The surface this nanobody covers is a patch of strand and loop on an adhesin from Oxalicibacterium. A tyrosine, a phenylalanine and a proline offer nonpolar faces, acidic side chains lie close by, and loops from near both ends of the chain flank the site.

The target sequence, which may be just one domain of the protein: MFKYLMAIPASLALLATMPAQASDITVICNVQQTTDGKPQASFKRRYEIDLEPRYFKTSVDTGKGFLGEQEGFPQDINASRIVFVDDGEIMQYYDRSNGEYFYQDVSANIEATGTCTEKTAAPKPDAVKPLPARE

The starting nanobody: QVQLVESGGGLVQAGGSLRLSCAASGSTFGIYLSGWYRQAPGKQRELVAAIASNGGTNYADSVKGRFTLSRDNAKNTVYLQMNSLKPEDTAVYYCNVKDRYDYWGQGTQVTVSS

Here is the predicted structure of the unmutated complex.
């Protein structure tokens, strides 16, 4: 009986209802990059971040929508910053206290800065799980 | 929906090893993060280890170097190899996977005697 509710064929509305990735934080940054000191075309970078366990996805939009999705684990999350990479050659972070994005690759002579907008999602609902022991 | 079946827990002496398994079934296509949490009596549930779709791993500091998380994609199964076990590792271990939702296994008891 209830299987008919899953078969509702509002196909155009179903495209609008593609599953949203329920991350804790979504960040979209307007990024300006320089390579060898020369300005490059600006682009947008999106992060979808879970705080516990820490995890992120990131993609870029150069005019054709967000593409090139990559994932990883932030190296550190502290009071102001989500540090994606800090290995002495590459530094990449988002600062929640001021909305700023920073990226540097020393060996490639690349630097990027950006201003970001953050949206905090409602807590993700858990799937049905066994009840805790009630004894 | 995703169903999780855990196995491999038990009683072991300090310094010993155990290997936990978590097999996922059902609608597993959207899973992007899999791992293990643990909860000792009277304590909050804590992350032990997580593995992402690209094979990257994240470990709690208390288990780094002793525990190894791996995945068999053909079997939709993640494994937690636990070496050099300590009494502090005594807990119920829960498998967790994430897609749009969090899914949890029923838990498997690990007891490390001194």
């Amino acid at each position: 009986m209830f299987k008919y509710l899953m078969a509702i064929p509002a196909s155009l509305a179903l495209l609008a209802t593609m599953p949203a990735q329920a991350s804790d934080i979504t960040v979209i940054c307007n990024v300006q990059q320089t390579t060898d000191g020369k300005p490059q075309a600006s682009f947008k970078r999106r992060y979808e971040i879970d705080l516990e366990p820490r995890y992120f996805k990131t993609s870029v939009d150069t005019g054709k929508g967000f593409l090139g999705e990559q994932e990883g684990f932030p190296q550190d999350i502290n009071a102001s910053r989500i540090v994606f990479v800090d290995d002495g050659e590459i530094m990449q972070y988002y600062d929640r206290s001021n909305g700023e994005y920073f990226y540097q690759d020393v060996s490639a002579n690349i630097e990027a800065t950006g201003t970001c907008t953050e949206k905090t999602a409602a807590p993700k609902p858990d799937a049905v799980k066994p009840l805790p022991a009630r004894e | 929906q995703v169903q999780l079946v855990e196995s491999g827990g038990g009683l072991v002496q300090a310094g010993g090893s155990l290997r936990l398994s978590c097999a996922a079934s059902g609608s597993t296509f959207g899973i992007y993060l899999s791992g293990w949490y643990r909860q000792a009596p009277g304590k909050q549930r804590e992350l032990v280890a997580a593995i992402a779709s690209n094979g990257g791993t994240n470990y709690a500091d208390s288990v780094k170097g002793r525990f190894t998380l791996s995945r068999d994609n053909a079997k939709n199964t993640v494994y937690l190899q636990m070496n050099s076990l300590k009494p502090e590792d005594t807990a119920v271990y829960y498998c967790n996977v994430k897609d749009r939702y969090d899914y949890w296994g029923q838990g498997t008891q690990v007891t490390v005697s001194s």

Every structure here is computed, and every outcome is a prediction rather than a measured affinity. Residues are numbered sequentially along each chain, not by an antibody scheme. Each design is compared with the parent sequence, the best one so far.

The first design combines p.Tyr32Phe in CDR1 with p.Arg100Gly in CDR3. The binder's Tyr32 rests against target Gln21 and Tyr55 and hydrogen-bonds to Asp50 and Lys124, while its Arg100 only grazes the target. Predicted affinity falls sharply. The model finds no reliable pose, so the missing tyrosine hydroxyl is only a suspect, as is the added flexibility of glycine.

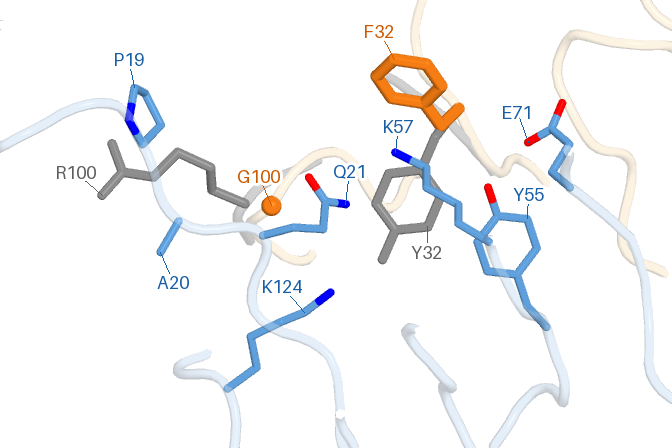
Replacements p.Tyr32Phe and p.Arg100Gly, laid onto the parent's pose near target Gln21, Tyr55 and Lys124, with old side chains gray, new ones orange and target residues blue. Dashes in these pictures mark polar contacts in a single prediction; some don't hold up in repeat predictions, and the text doesn't count them.

Next come p.Thr57Ile and p.Asp102Tyr. The binder's Thr57, in CDR2, brushes target Phe73; its Asp102 makes a backbone hydrogen bond with target Ala127 but sits near the like charge of Asp126. The calculation disfavors the pair. With no trustworthy pose, contacts cannot say why.

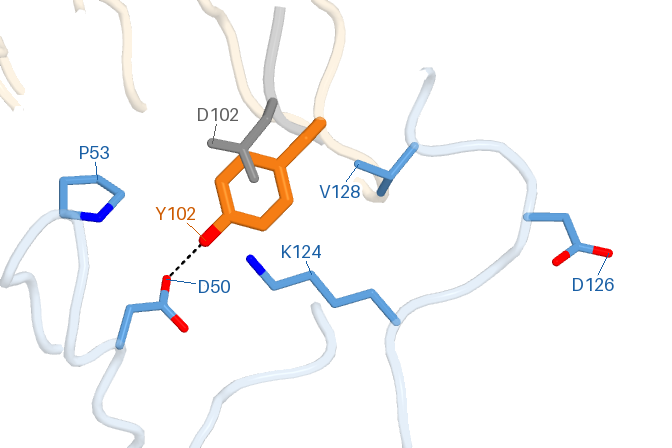
Replacement p.Asp102Tyr with target Lys124, Asp126 and Val128.

Another design pairs p.Ser53Asp with p.Tyr101Lys. The backbone of binder Ser53 bonds to target Glu71, and binder Tyr101 leans on target Pro125. It comes out far behind in the prediction, again without a dependable pose. Repulsion is conceivable, since the aspartate could land near target Glu71 and the lysine near target Lys124.

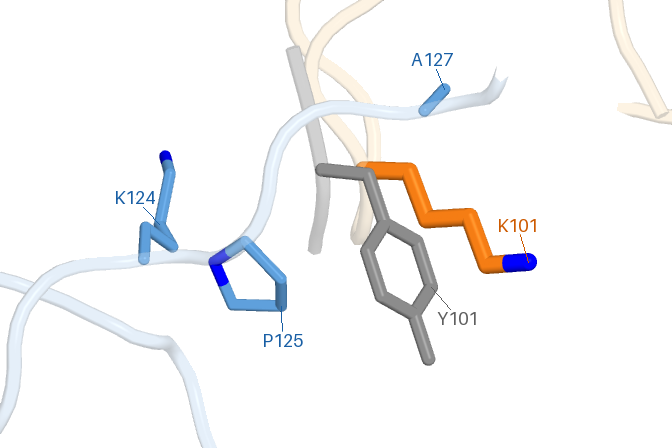
Replacement p.Tyr101Lys, laid onto the parent's pose beside target Lys124, Pro125 and Ala127.

The lone replacement p.Leu33Ile alters a CDR1 residue that lies against target Tyr55 and Phe73. The design is much less likely to bind, by the model, and settles into no convincing pose. Isoleucine is just as greasy as leucine but branches closer to the backbone, which suggests that shape matters here.

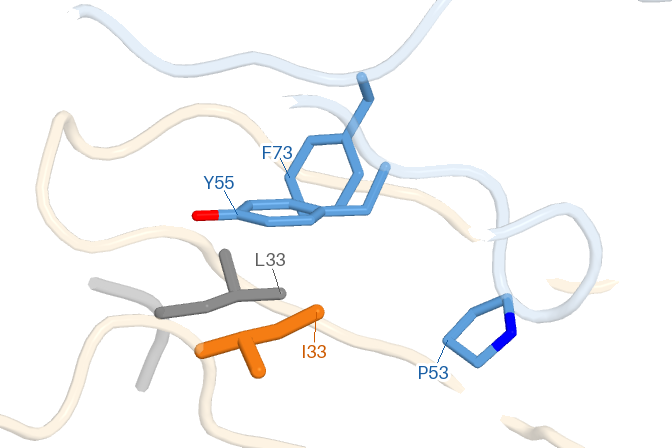
Replacement p.Leu33Ile with target Pro53, Tyr55 and Phe73.

In CDR2, p.Asn58Leu changes a polar side chain that sits against target Phe73. Predicted affinity rises sharply. The leucine touches both Phe73 and Arg54 of the target, and binder Leu33 now reaches target Pro53. A hydrocarbon side chain probably suits the aromatic ring and the arginine's nonpolar stem better than an amide does. This design becomes the parent sequence.

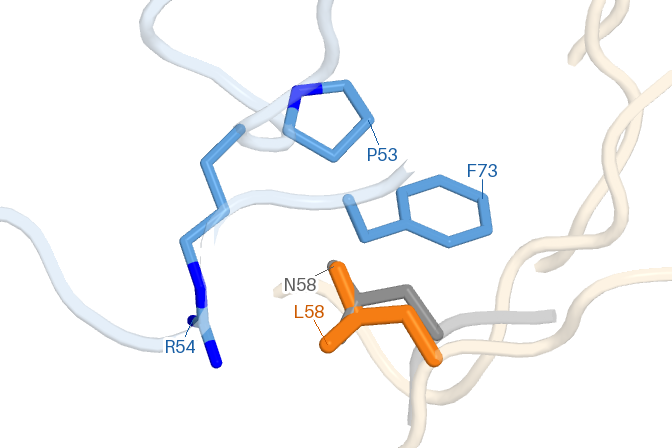
Replacement p.Asn58Leu with target Pro53, Arg54 and Phe73.

With p.Tyr101Phe, the binder gives up a hydroxyl on a residue that has no stable target contact in this parent. The prediction is essentially unchanged. The pose moves and binder Trp104 leaves target Leu131, but the phenylalanine finds no partner either, so the hydroxyl seems dispensable. The parent stays.

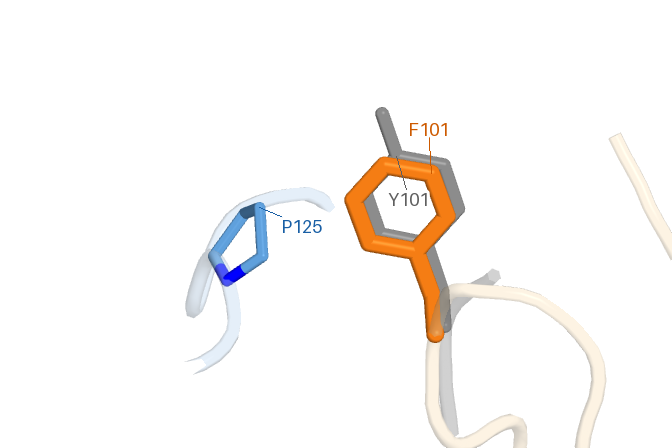
Replacement p.Tyr101Phe near target Pro125, with the old binder laid onto the new pose.

The next design carries p.Tyr32Ser, p.Leu58Gln and p.Tyr101Met. In the parent, Tyr32 bonds to target Asp50 and touches Tyr55, Leu58 covers target Arg54 and Phe73, and Tyr101 has no lasting partner. The calculation strongly disfavors it. In a shifted pose, serine and methionine only skim the target, and glutamine trades leucine's packing for a hydrogen bond to the backbone of target Arg54. Weaker contact with both target rings is a plausible cause.

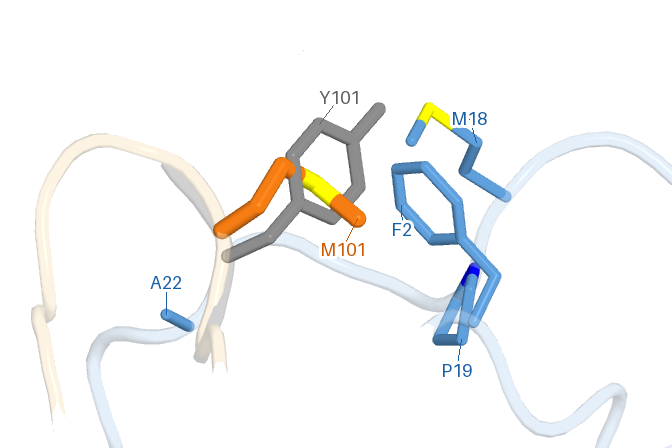
Replacement p.Tyr101Met near target Met18, Pro19 and Ala22, with the old binder laid onto the new pose.

Within CDR3, p.Arg100Asp, p.Asp102Asn and p.Tyr103Trp arrive together. The binder's Arg100 grazes target Ala20, its Asp102 grazes target Lys124 and Ala127, and its Tyr103 holds nothing steadily. This design comes out ahead in the prediction. The pose adjusts, and Asn102 hydrogen-bonds to the backbone of target Lys124, Pro125 and Ala127 while resting on Asp126. Trp103 meets target Ala127, and Asp100 makes only light contact. The binder's Asp99 and Trp104 also gain bonds to this target loop. Removing a negative charge beside target Asp126 may let the chains draw together, though no replacement can be credited alone. All three pass into the new parent sequence.

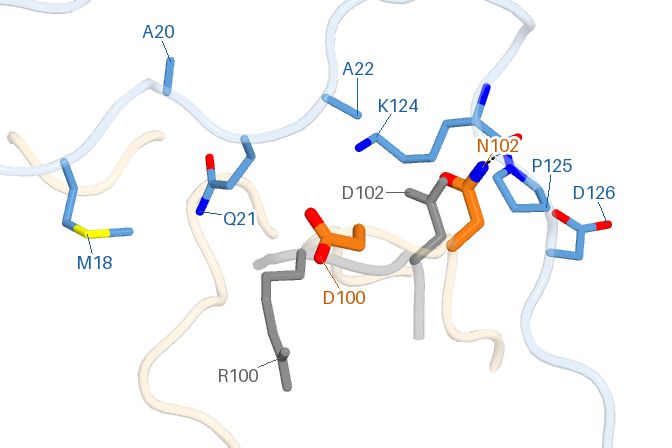
Replacements p.Asp102Asn and p.Arg100Asp with target Gln21, Ala22, Lys124, Pro125 and Asp126.

On that background come p.Tyr32Phe, p.Asp100Glu and p.Tyr101Ser. The binder's Tyr32 bonds to target Asp50 and Lys124, its Asp100 lightly touches the target around Ala22 and Lys124, and its Tyr101 now lies on target Pro125 and Ala127. The design is predicted to bind more weakly. The pose shifts: Phe32 keeps target Tyr55 but neither hydrogen bond, Glu100 stays peripheral, and Ser101 loses touch. Binder Lys98 gains a salt bridge to target Asp50, apparently too little to offset the looser hold around target Lys124.

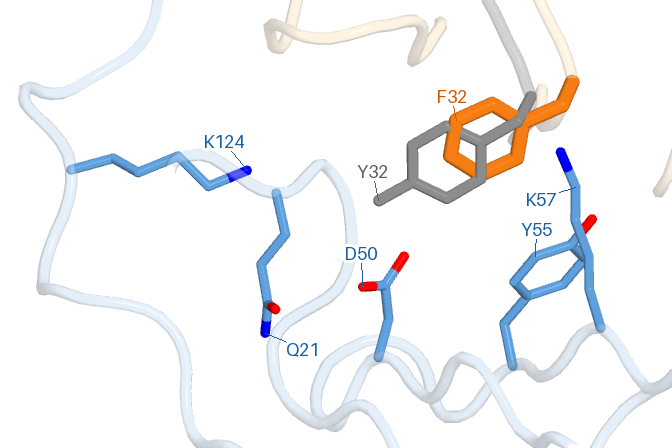
Replacement p.Tyr32Phe with target Asp50, Tyr55 and Lys124.

Back in CDR2, p.Ser53Arg accompanies p.Gly56Leu. Binder Ser53 bonds to target Glu71 through its backbone, and binder Gly56 hardly reaches target Phe73. The calculation favors the pair. Arg53 keeps the backbone bond, and Leu56 settles against Phe73, although binder Ala50 loses contact with that ring. The added nonpolar cover is a likely reason, but arginine's charge near target Glu71 could also help. Both replacements join the parent sequence.

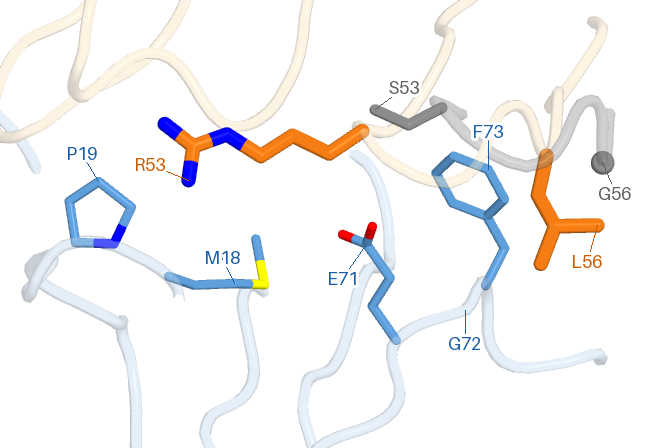
Replacements p.Ser53Arg and p.Gly56Leu with target Glu71, Gly72 and Phe73.

Then p.Leu33Tyr is tried with p.Asp100Ser. The binder's Leu33 contacts target Tyr55 and Phe73, and its Asp100 now bonds to the backbone of target Ala22. Predicted affinity drops steeply. Tyr33 keeps both rings and adds target Pro53 and a bond to Asp50, but Ser100 loses the Ala22 bond, and binder Asp99 and Asn102 lose contacts with target Lys124. The larger ring may win its contacts at CDR3's expense, or the serine may be responsible.

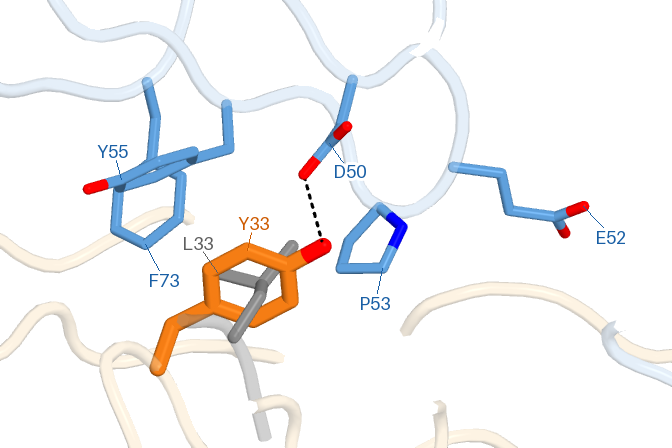
Replacement p.Leu33Tyr with target Asp50, Pro53, Tyr55 and Phe73.

A further design holds p.Leu58Val, p.Asp100Leu and p.Tyr101Ala. The old residues contact, respectively, target Arg54 and Phe73, the Ala22 backbone, and Pro125 and Ala127. It is less likely to bind, by the model. The shorter Val58 keeps Phe73 but misses Arg54, Leu100 lies along target Pro19 to Ala22 without a hydrogen bond, and Ala101 retains tyrosine's partners. The lost reach or the lost bond may outweigh the new packing.

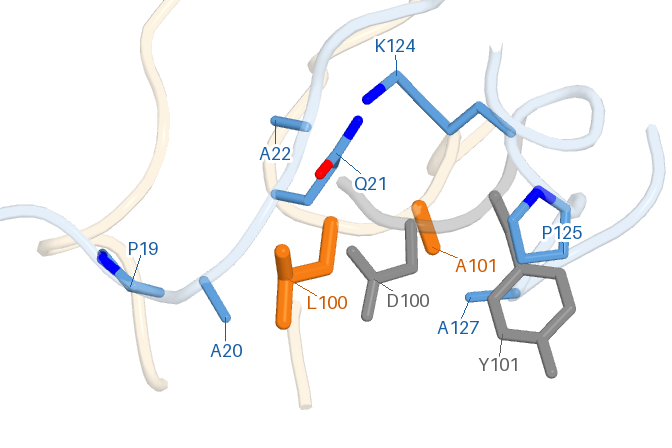
Replacements p.Asp100Leu and p.Tyr101Ala with target Pro19 to Ala22, Pro125 and Ala127.

Amides enter with p.Tyr32Asn and p.Asp100Gln. Binder Tyr32 touches target Gln21, Tyr55 and Lys124 and bonds to Asp50, while binder Asp100 holds the target's Ala22 backbone. The design falls behind in the prediction. Asn32 touches target Tyr55 and Lys57 but makes no bond to Asp50, and Gln100 merely brushes its neighbors. Asparagine is probably too short to span the partners that tyrosine does.

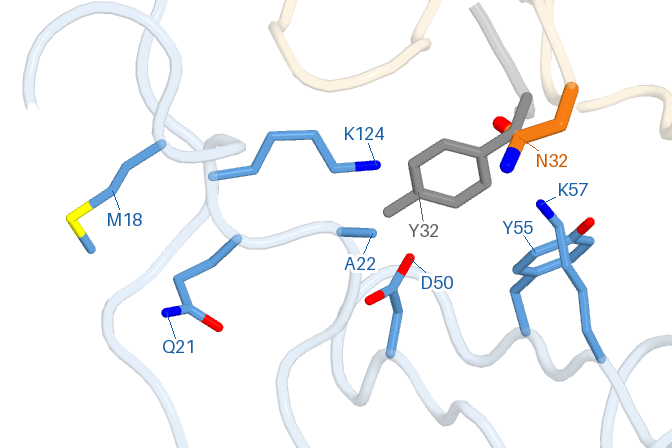
Replacement p.Tyr32Asn with target Gln21, Asp50, Tyr55, Lys57 and Lys124.

The following design brings p.Ala52Gly, p.Leu56Asp and p.Asn102Asp. The binder's Ala52 and Leu56 both sit on target Phe73, and its Asn102 runs along target Lys124 to Ala127. It is predicted to bind far more weakly. Gly52 scarcely reaches the ring, Asp56 puts a charge against it, and Asp102 has no stable contact. Binder Trp104 also lets go of target Asp126. Repulsion from Asp126 and poorer cover of Phe73 could both contribute, despite a new salt bridge from binder Arg53 to target Glu69.

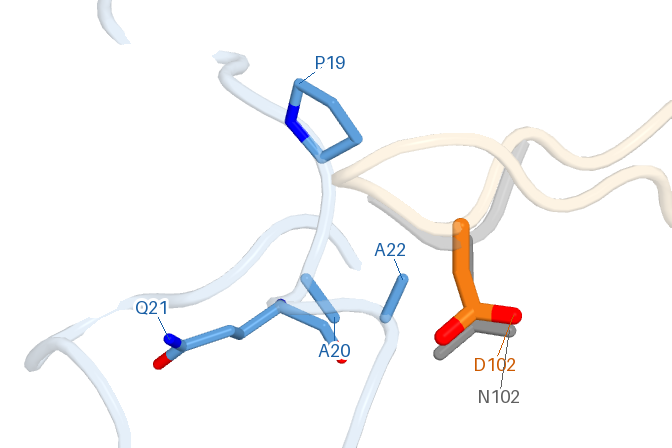
Replacement p.Asn102Asp with target Pro19 to Ala22, the old binder laid onto the new pose.

All three CDRs change with p.Gly30Gln, p.Arg53Pro and p.Asn102Thr. The binder's Gly30 has no regular partner, its Arg53 backbone bonds to target Glu71, and its Asn102 holds the loop around target Pro125. The calculation disfavors this design heavily. The pose moves, Gln30 and Thr102 find no firm contact, and Pro53 of the binder lies on target Tyr55. Proline has no backbone NH to offer Glu71, and threonine may fit the target loop poorly; either could dislodge the binder.

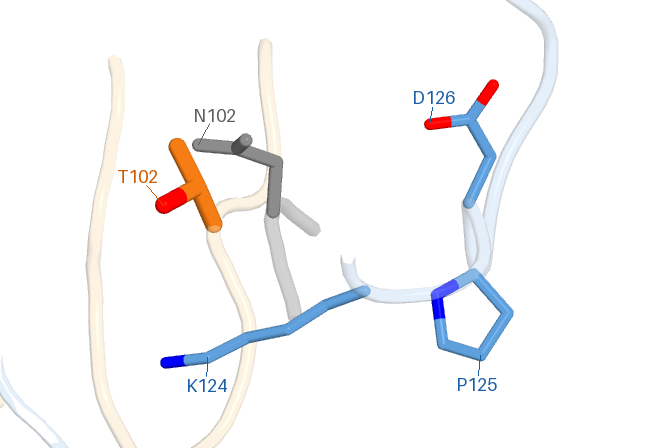
Replacement p.Asn102Thr with target Lys124, Pro125 and Asp126.

Aromatic side chains come in with p.Arg53Phe and p.Asp100Trp, at binder positions that bond to target Glu71 and Ala22, respectively. Predicted affinity falls. Phe53 preserves the backbone bond and adds target Pro19, while Trp100 rests on Ala22 without bonding to it. The contacts offer no clear explanation, though both positions lose a charge and gain bulk.

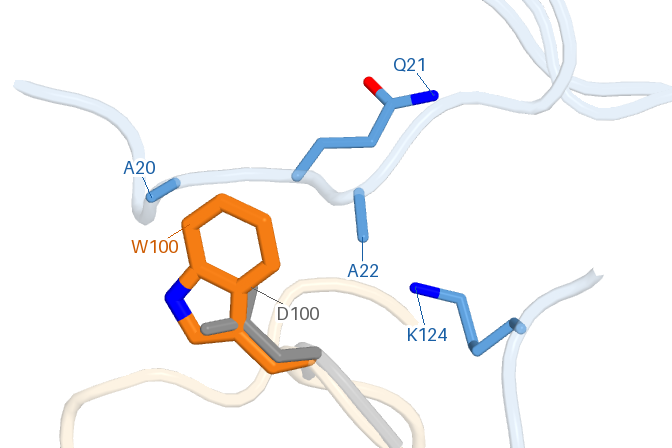
Replacement p.Asp100Trp with target Ala20, Gln21, Ala22 and Lys124.

On its own, p.Asp100Glu lengthens the binder side chain that bonds to the backbone of target Ala22. Predicted affinity holds about level. Glu100 only brushes target Ala22, Lys124 and Pro125, so that bond seems unnecessary, at least while the negative charge remains. This also points the earlier loss involving p.Asp100Glu toward p.Tyr32Phe or p.Tyr101Ser. The parent is kept.

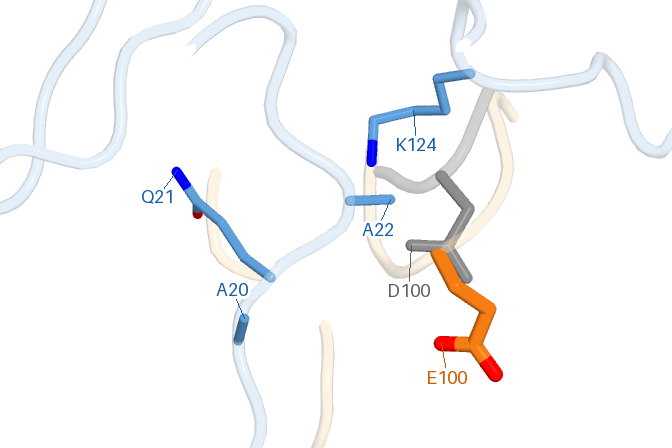
Replacement p.Asp100Glu with target Ala20, Gln21, Ala22 and Lys124.

Singly, p.Thr57Ile changes a binder residue at the fringe of target Phe73. The calculation barely distinguishes it from the parent, which stays. Isoleucine makes the same glancing contact. That makes p.Asp102Tyr the likelier source of trouble in their earlier pairing, although the parent differed then.

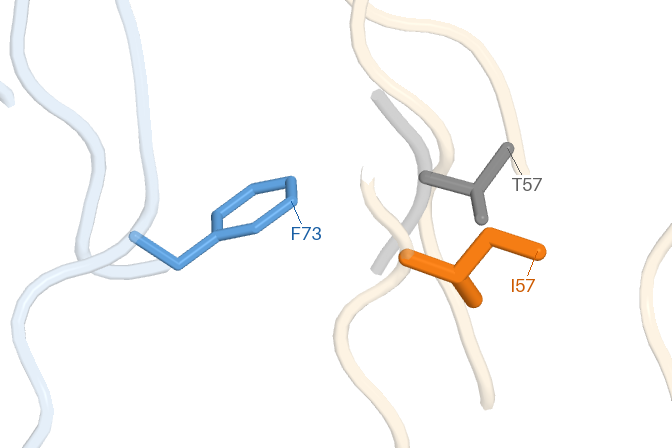
Replacement p.Thr57Ile beside target Phe73.

The best design overall carries p.Ser53Arg, p.Gly56Leu, p.Asn58Leu, p.Arg100Asp, p.Asp102Asn and p.Tyr103Trp. It comes out far ahead of the starting nanobody in the prediction, with a confidently modelled interface.

Its sequence: QVQLVESGGGLVQAGGSLRLSCAASGSTFGIYLSGWYRQAPGKQRELVAAIARNGLTLYADSVKGRFTLSRDNAKNTVYLQMNSLKPEDTAVYYCNVKDDYNWWGQGTQVTVSS

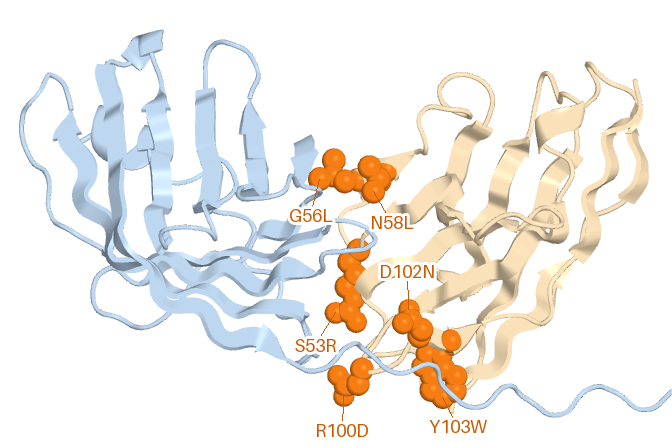
The whole complex, with the target pale blue, the binder pale orange and side chains that differ from the start as orange spheres.

For this target, the predictions favor nonpolar cover over Phe73 and Tyr55, supplied by the binder's Leu33, Ala52, Leu56 and Leu58. The evidence is cleanest at binder positions 58 and 33, where single replacements favor leucine over asparagine and isoleucine, respectively. They also favor keeping Tyr32, whose ring meets target Tyr55 while its hydroxyl reaches Asp50, though it is never changed alone. Binder positions 53 and 54 contribute backbone bonds to target Glu71, which argues against proline there.

In CDR3, the predictions favor a neutral asparagine at 102, bonding along the backbone of the target's Pro125 loop, with Trp103 beside it and an acidic residue at 100, although these arrive as a group. Position 57 tolerates isoleucine, and 101 tolerates phenylalanine in the parent tested. The calculations suggest avoiding a negative charge facing target Asp126, polar or shortened side chains over Phe73, and bulk that adds local contacts while loosening the rest of the interface.